# Designing a minibinder for a Bradyrhizobium DUF7662 domain-containing protein

Target sequence, which may be one domain of the protein: MYVPLQQRLSTERGSVVRLTFAEIEQTLGRKLPASAHKFSAWWGNEASMKVGHTQAKAWMNAGFRAHASIKDRVVEFRRLD

Starting binder, 66 residues: NNPAEEAAKLSDREVAAIIRLSGFLAERYAEQQGGLLSDEEIERITDTLIDTMVDEAERMRRAANQ

The binder meets the target mainly through two helices. On helix 2, V15 rests against target F39 and A41, R20 pairs with target E46, and E27 touches target V51. On helix 3, E40 and E58 form salt bridges with target R30 and K38, D47 hydrogen-bonds to target Y2, D51 hydrogen-bonds to target A34 and S35, and V54 lies against target F39.

All structures and outcomes here are computed, not measured. Each design is made from and compared with the parent, the best design so far.

## The two contact helices

Problem: What does V15Y/I19Y, which puts two tyrosines on helix 2, do to the binder?

Solution: Predicted binding is weaker. Y15 keeps valine's partners and adds target S35 and W42. Y19 exchanges faint contact with target A41 and W42 for hydrogen bonds to target H53 and Q55. Binder K9 and R20 lose their packing, however, so accommodating the rings may cost more than it gains.

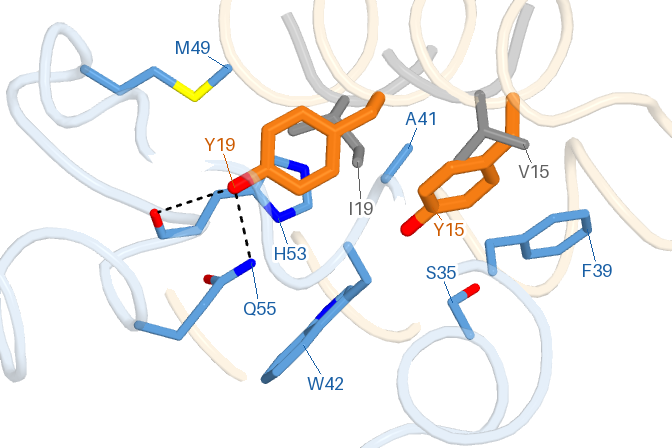
V15Y/I19Y near target F39, W42, H53 and Q55, with old side chains gray, new ones orange and target residues blue. These views use one predicted model apiece and draw its polar contacts as dashes; the discussion ignores those that don't recur across predictions.

Problem: How does D12M/E58L fare, making one acid on each contact helix hydrophobic?

Solution: It ranks lower, and no reliable pose emerges. In the parent, D12 touches target A41 and E58 pairs with target K38. Leucine cannot form that salt bridge, which may contribute.

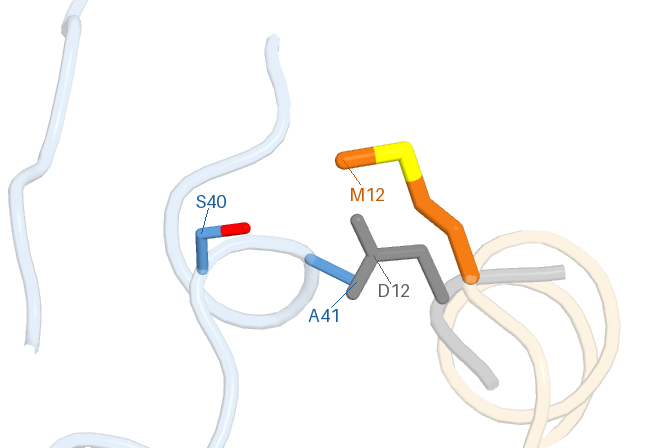
D12M beside target S40 and A41.

Problem: What follows from L10A/D47N, in the loop before helix 2 and on helix 3?

Solution: The design is predicted to bind far worse, with its placement uncertain. L10 only grazes target F39, whereas D47 bonds to target Y2 and rests on target P33. A neutral amide may accept that hydrogen bond less well, though neither replacement is tested alone.

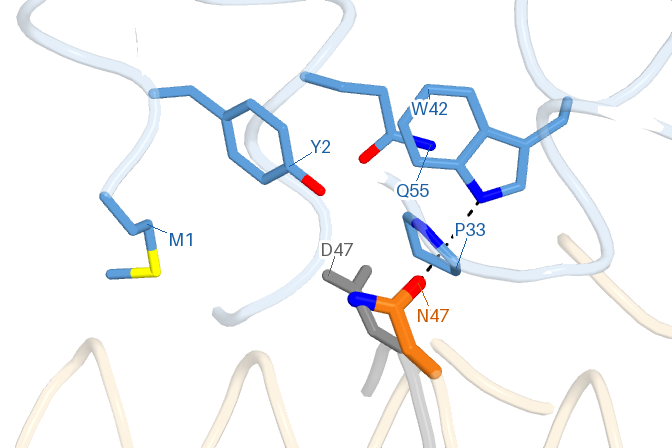
D47N near target M1, Y2 and P33.

Problem: Does shortening two helix 2 side chains, R20N/E27D, matter?

Solution: The ranking is about the same, and the parent stays. N20 gives up the salt bridge to target E46, while D27 trades packing on target V51 for hydrogen bonds to target G52 and H53. Loss and gain may cancel.

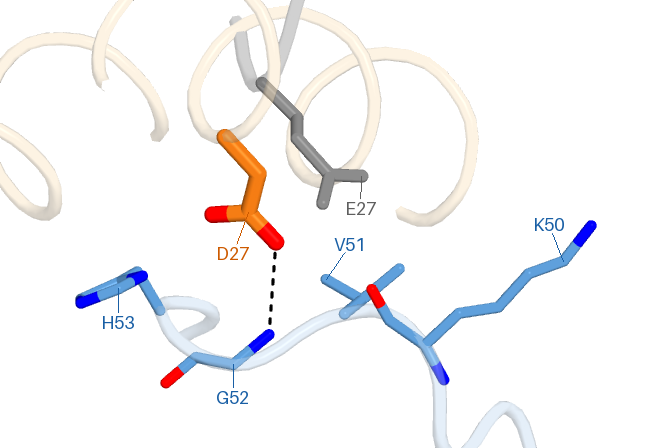
E27D beside target K50, V51, G52 and H53.

Problem: What happens with D51L/E56I, two hydrophobic replacements on helix 3?

Solution: This design ranks worse and cannot be placed with confidence. Leucine cannot reproduce the hydrogen bonds from D51 to target A34 and S35, and E56 has no steady target contact to lose. Which replacement is responsible remains open.

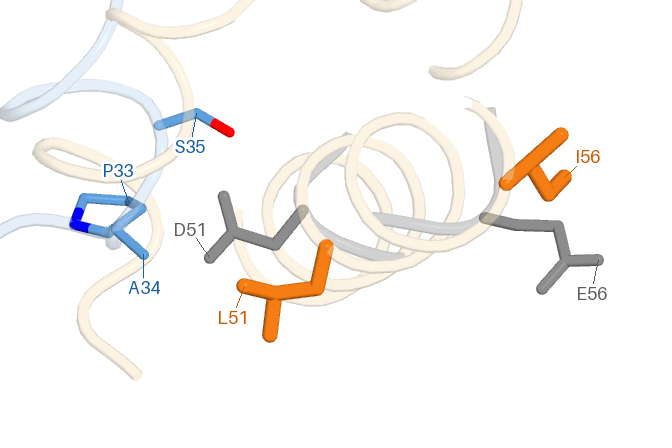
D51L/E56I laid onto the parent's pose, near target P33, A34 and S35.

Problem: How does E27D do when paired with a loop replacement, as K9H/E27D?

Solution: Predicted binding is weaker. H9 loses lysine's contact with target F39. D27 touches target K50 as well as V51, but lacks the hydrogen bonds it makes alongside N20, and binder R20 stops packing against target E46. The lost packing may explain the decline.

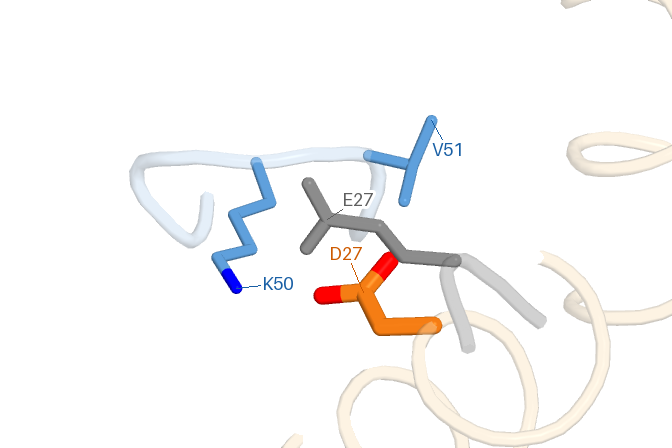
E27D beside target K50 and V51.

Problem: What is the effect of I19A/D47E, which trims a helix 2 side chain and lengthens a helix 3 acid?

Solution: It ranks lower. A19 loses isoleucine's light touch on target A41 and W42. E47 keeps the bond to target Y2 and gains a salt bridge to target R30, but binder E40 loses its own, so the new pairing may add little.

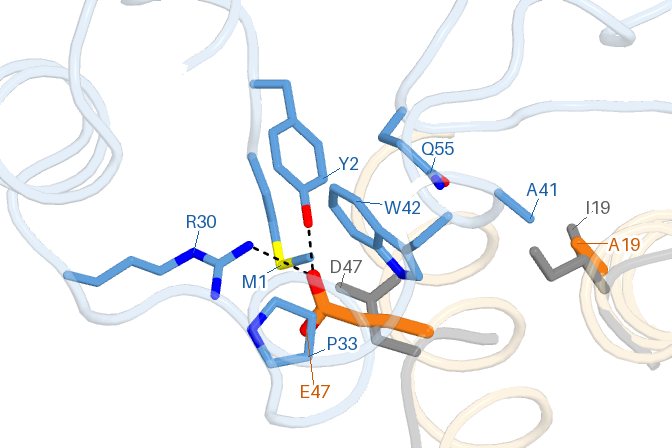
I19A/D47E with target Y2, R30, P33, A41 and W42.

## Around target M49 to Q55 and F39

Problem: What comes of A4D/G23R, adding charges to helices 1 and 2?

Solution: Predicted binding is stronger, and this design becomes the parent. Position 4 makes no steady target contact before or after. Where glycine offers no side chain, R23 reaches target M49 and T54 and hydrogen-bonds to target Q55, making it the likelier contributor. Binder I19 also settles onto target A41, and binder E27 and D39 bond to target K50 and H53, although K9, R20 and E40 lose contacts.

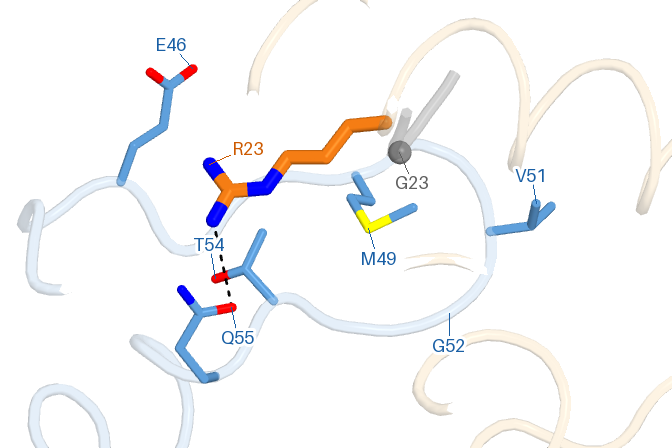
G23R among target M49, T54 and Q55.

Problem: How does D12I/D39E, on helices 2 and 3, compare with this parent?

Solution: It is predicted to bind worse. I12 loses a faint contact with target S40 and A41. D39 packs against and bonds to target H53, whereas E39 merely brushes it, suggesting that the extra carbon misplaces the acid.

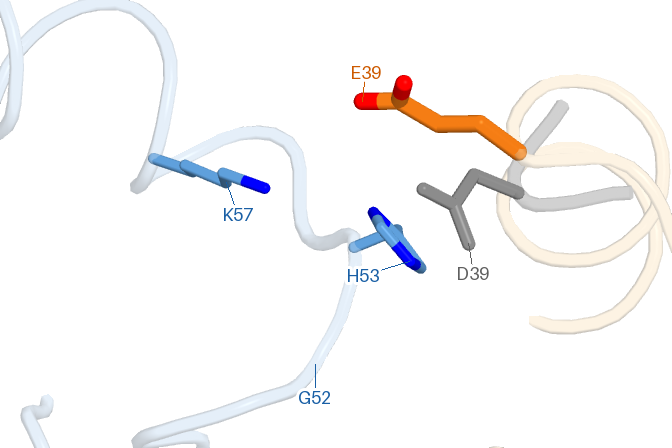
D39E near target G52, H53 and K57.

Problem: What does I42V/V54E do on helix 3?

Solution: The design ranks far lower. The smaller V42 leaves target V51 and G52 for target H53, which loses its bond to binder D39. E54 still touches target F39, but a charge probably suits that aromatic ring less well than valine does.

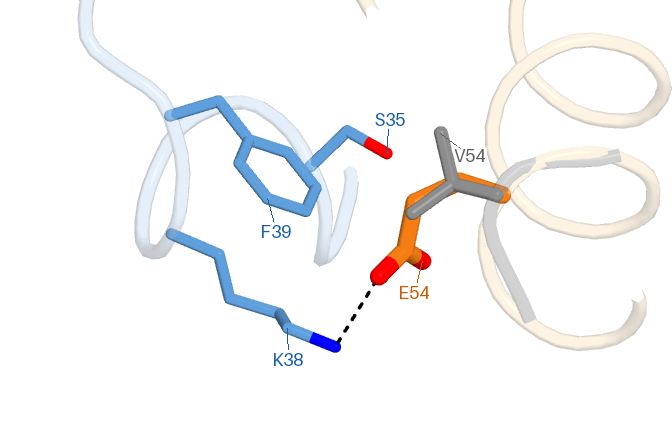
V54E beside target S35, K38 and F39.

Problem: Where does V15I/E27L, a more hydrophobic helix 2, rank?

Solution: It ranks worse. I15 keeps target F39 but loses target A41. In the parent, E27 lies along target M49, K50 and V51 and bonds to the K50 backbone. Leucine cannot make that bond and retains only target V51, which plausibly loosens the hold on this loop.

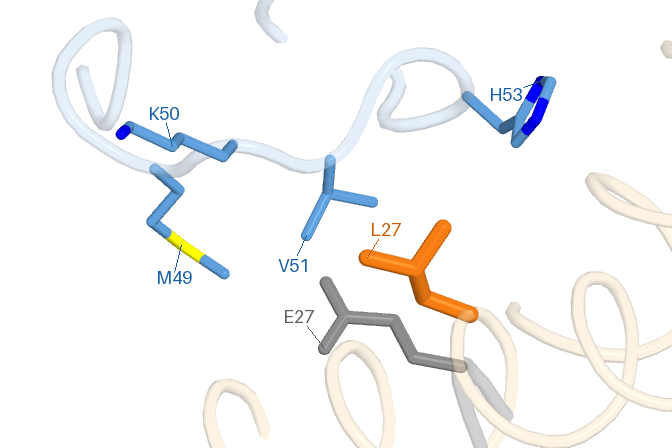
E27L beside target M49, K50 and V51.

## Around target Y2, S35 and the V51 loop

Problem: What results from D47R/I50F, a charge reversal and an aromatic ring on helix 3?

Solution: Predicted binding is far weaker, with no dependable pose. R47 removes the acid that bonds to target Y2 and may be repelled by target R30. F50 could also crowd target S35 and W42, which I50 only skims.

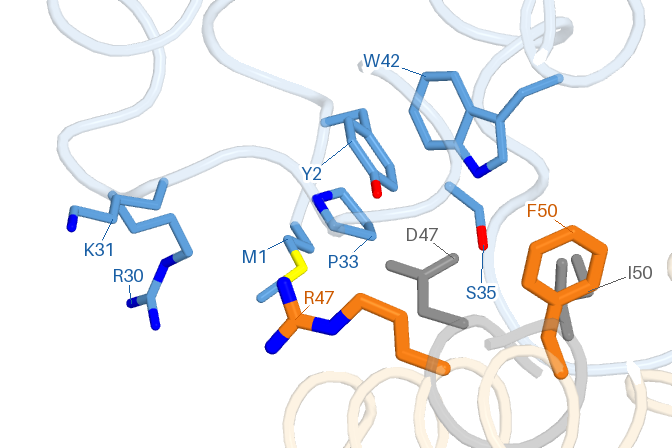
D47R/I50F near target Y2, R30, S35 and W42.

Problem: How does the binder respond to L10F/A26E, enlarging a loop residue and a helix 2 residue?

Solution: It ranks far worse, and its pose is unresolved. In the parent, L10 and A26 make only marginal contact with target F39 and M49, respectively. Space may be tight, but these contacts do not explain so large a drop.

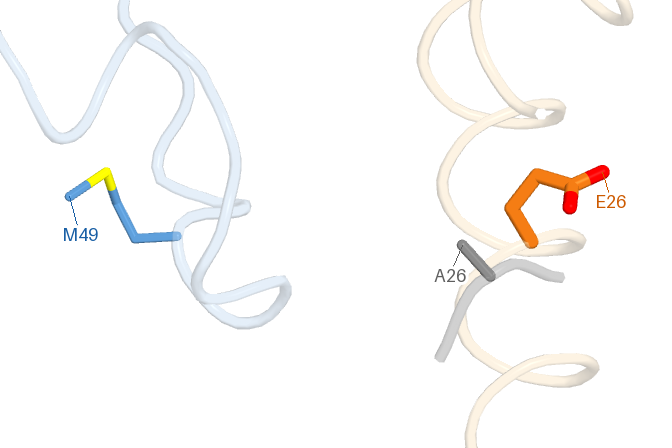
A26E beside target M49.

Problem: What happens when I42T/I50T makes two helix 3 isoleucines polar?

Solution: The design is predicted to bind worse. T42 loses target V51 and G52, and T50 still brushes target S35 but no longer W42. Threonine probably offers too little nonpolar surface at one or both positions.

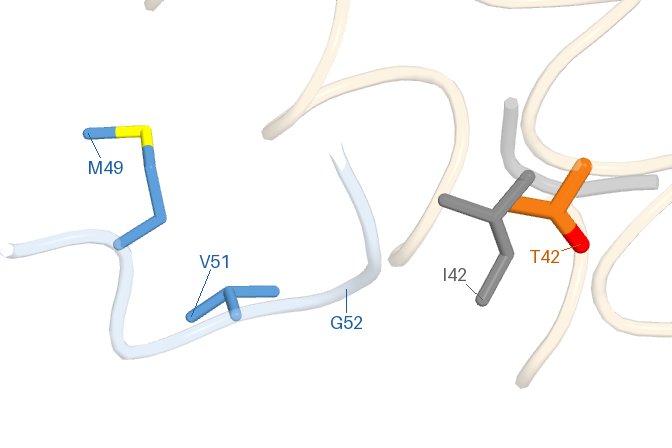
I42T near target M49, V51 and G52.

Problem: How does R23H/E40W fare, with a new ring on each contact helix?

Solution: It ranks lower. H23 keeps target T54 and the bond to target Q55, but swaps target M49 for V51. W40 touches target M1, just as E40 does. Binder E27 loses target M49 and K50, so a poorer fit along that loop is a possible cause.

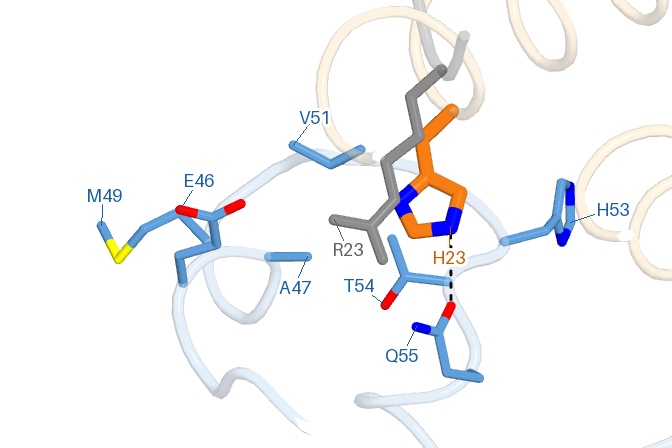
R23H among target M49, V51, T54 and Q55.

Problem: What does R28Q/D51L do, removing a charge from each contact helix?

Solution: Predicted binding is far stronger, and both replacements are kept. Position 28 has no steady target contact in either form. L51 gives up aspartate's hydrogen bonds to target A34 and S35 and lies against target K38 and F39, whose carbon chain and ring suit leucine. The pose shifts: binder D47 takes over the bonds to target A34 and S35, while binder E43 engages target Y2 and R30. R23 and E27 lose some loop contacts.

D51L also appears in the lower-ranked D51L/E56I, with a different partner and parent. Its value therefore seems to depend on context, and it cannot take sole credit.

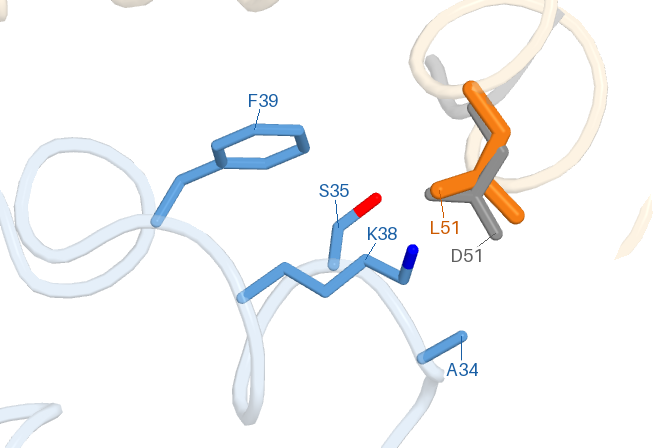
D51L near target A34, S35, K38 and F39, with the earlier binder laid onto the new pose.

## The interface as a whole

The best design carries A4D/G23R/R28Q/D51L. It ranks far higher than the start, and its interface is predicted with confidence.

Its sequence: NNPDEEAAKLSDREVAAIIRLSRFLAEQYAEQQGGLLSDEEIERITDTLILTMVDEAERMRRAANQ

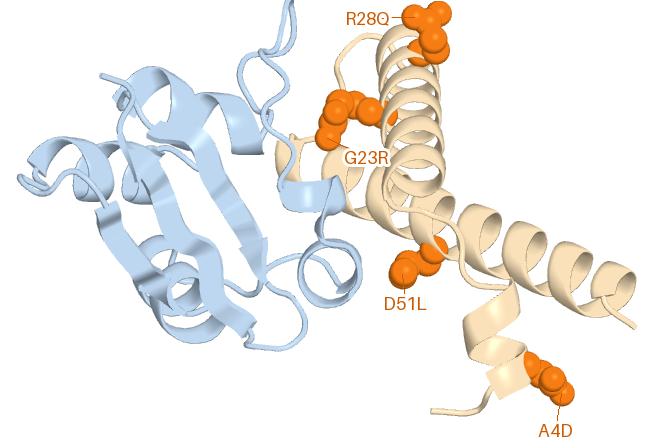
The whole final complex, target pale blue and binder pale orange, with side chains that differ from the start as orange spheres.

The predictions favor aliphatic side chains around target F39, supplied by binder V15, I50, V54 and, in this background, L51, with I19 against target A41 and W42. Beside this cluster they favor acids: binder E43 for target Y2 and R30, and binder D47 for target A34 and S35. Long polar side chains, R23 and E27, reach target T54 and V51, while D12 and D39 meet target S40 and M1.

The predictions disfavor designs that replace D47, put a charge at position 54, shrink I42, enlarge V15 or alter L10. Each of these changes is tested alongside another, so they are cautions rather than isolated effects.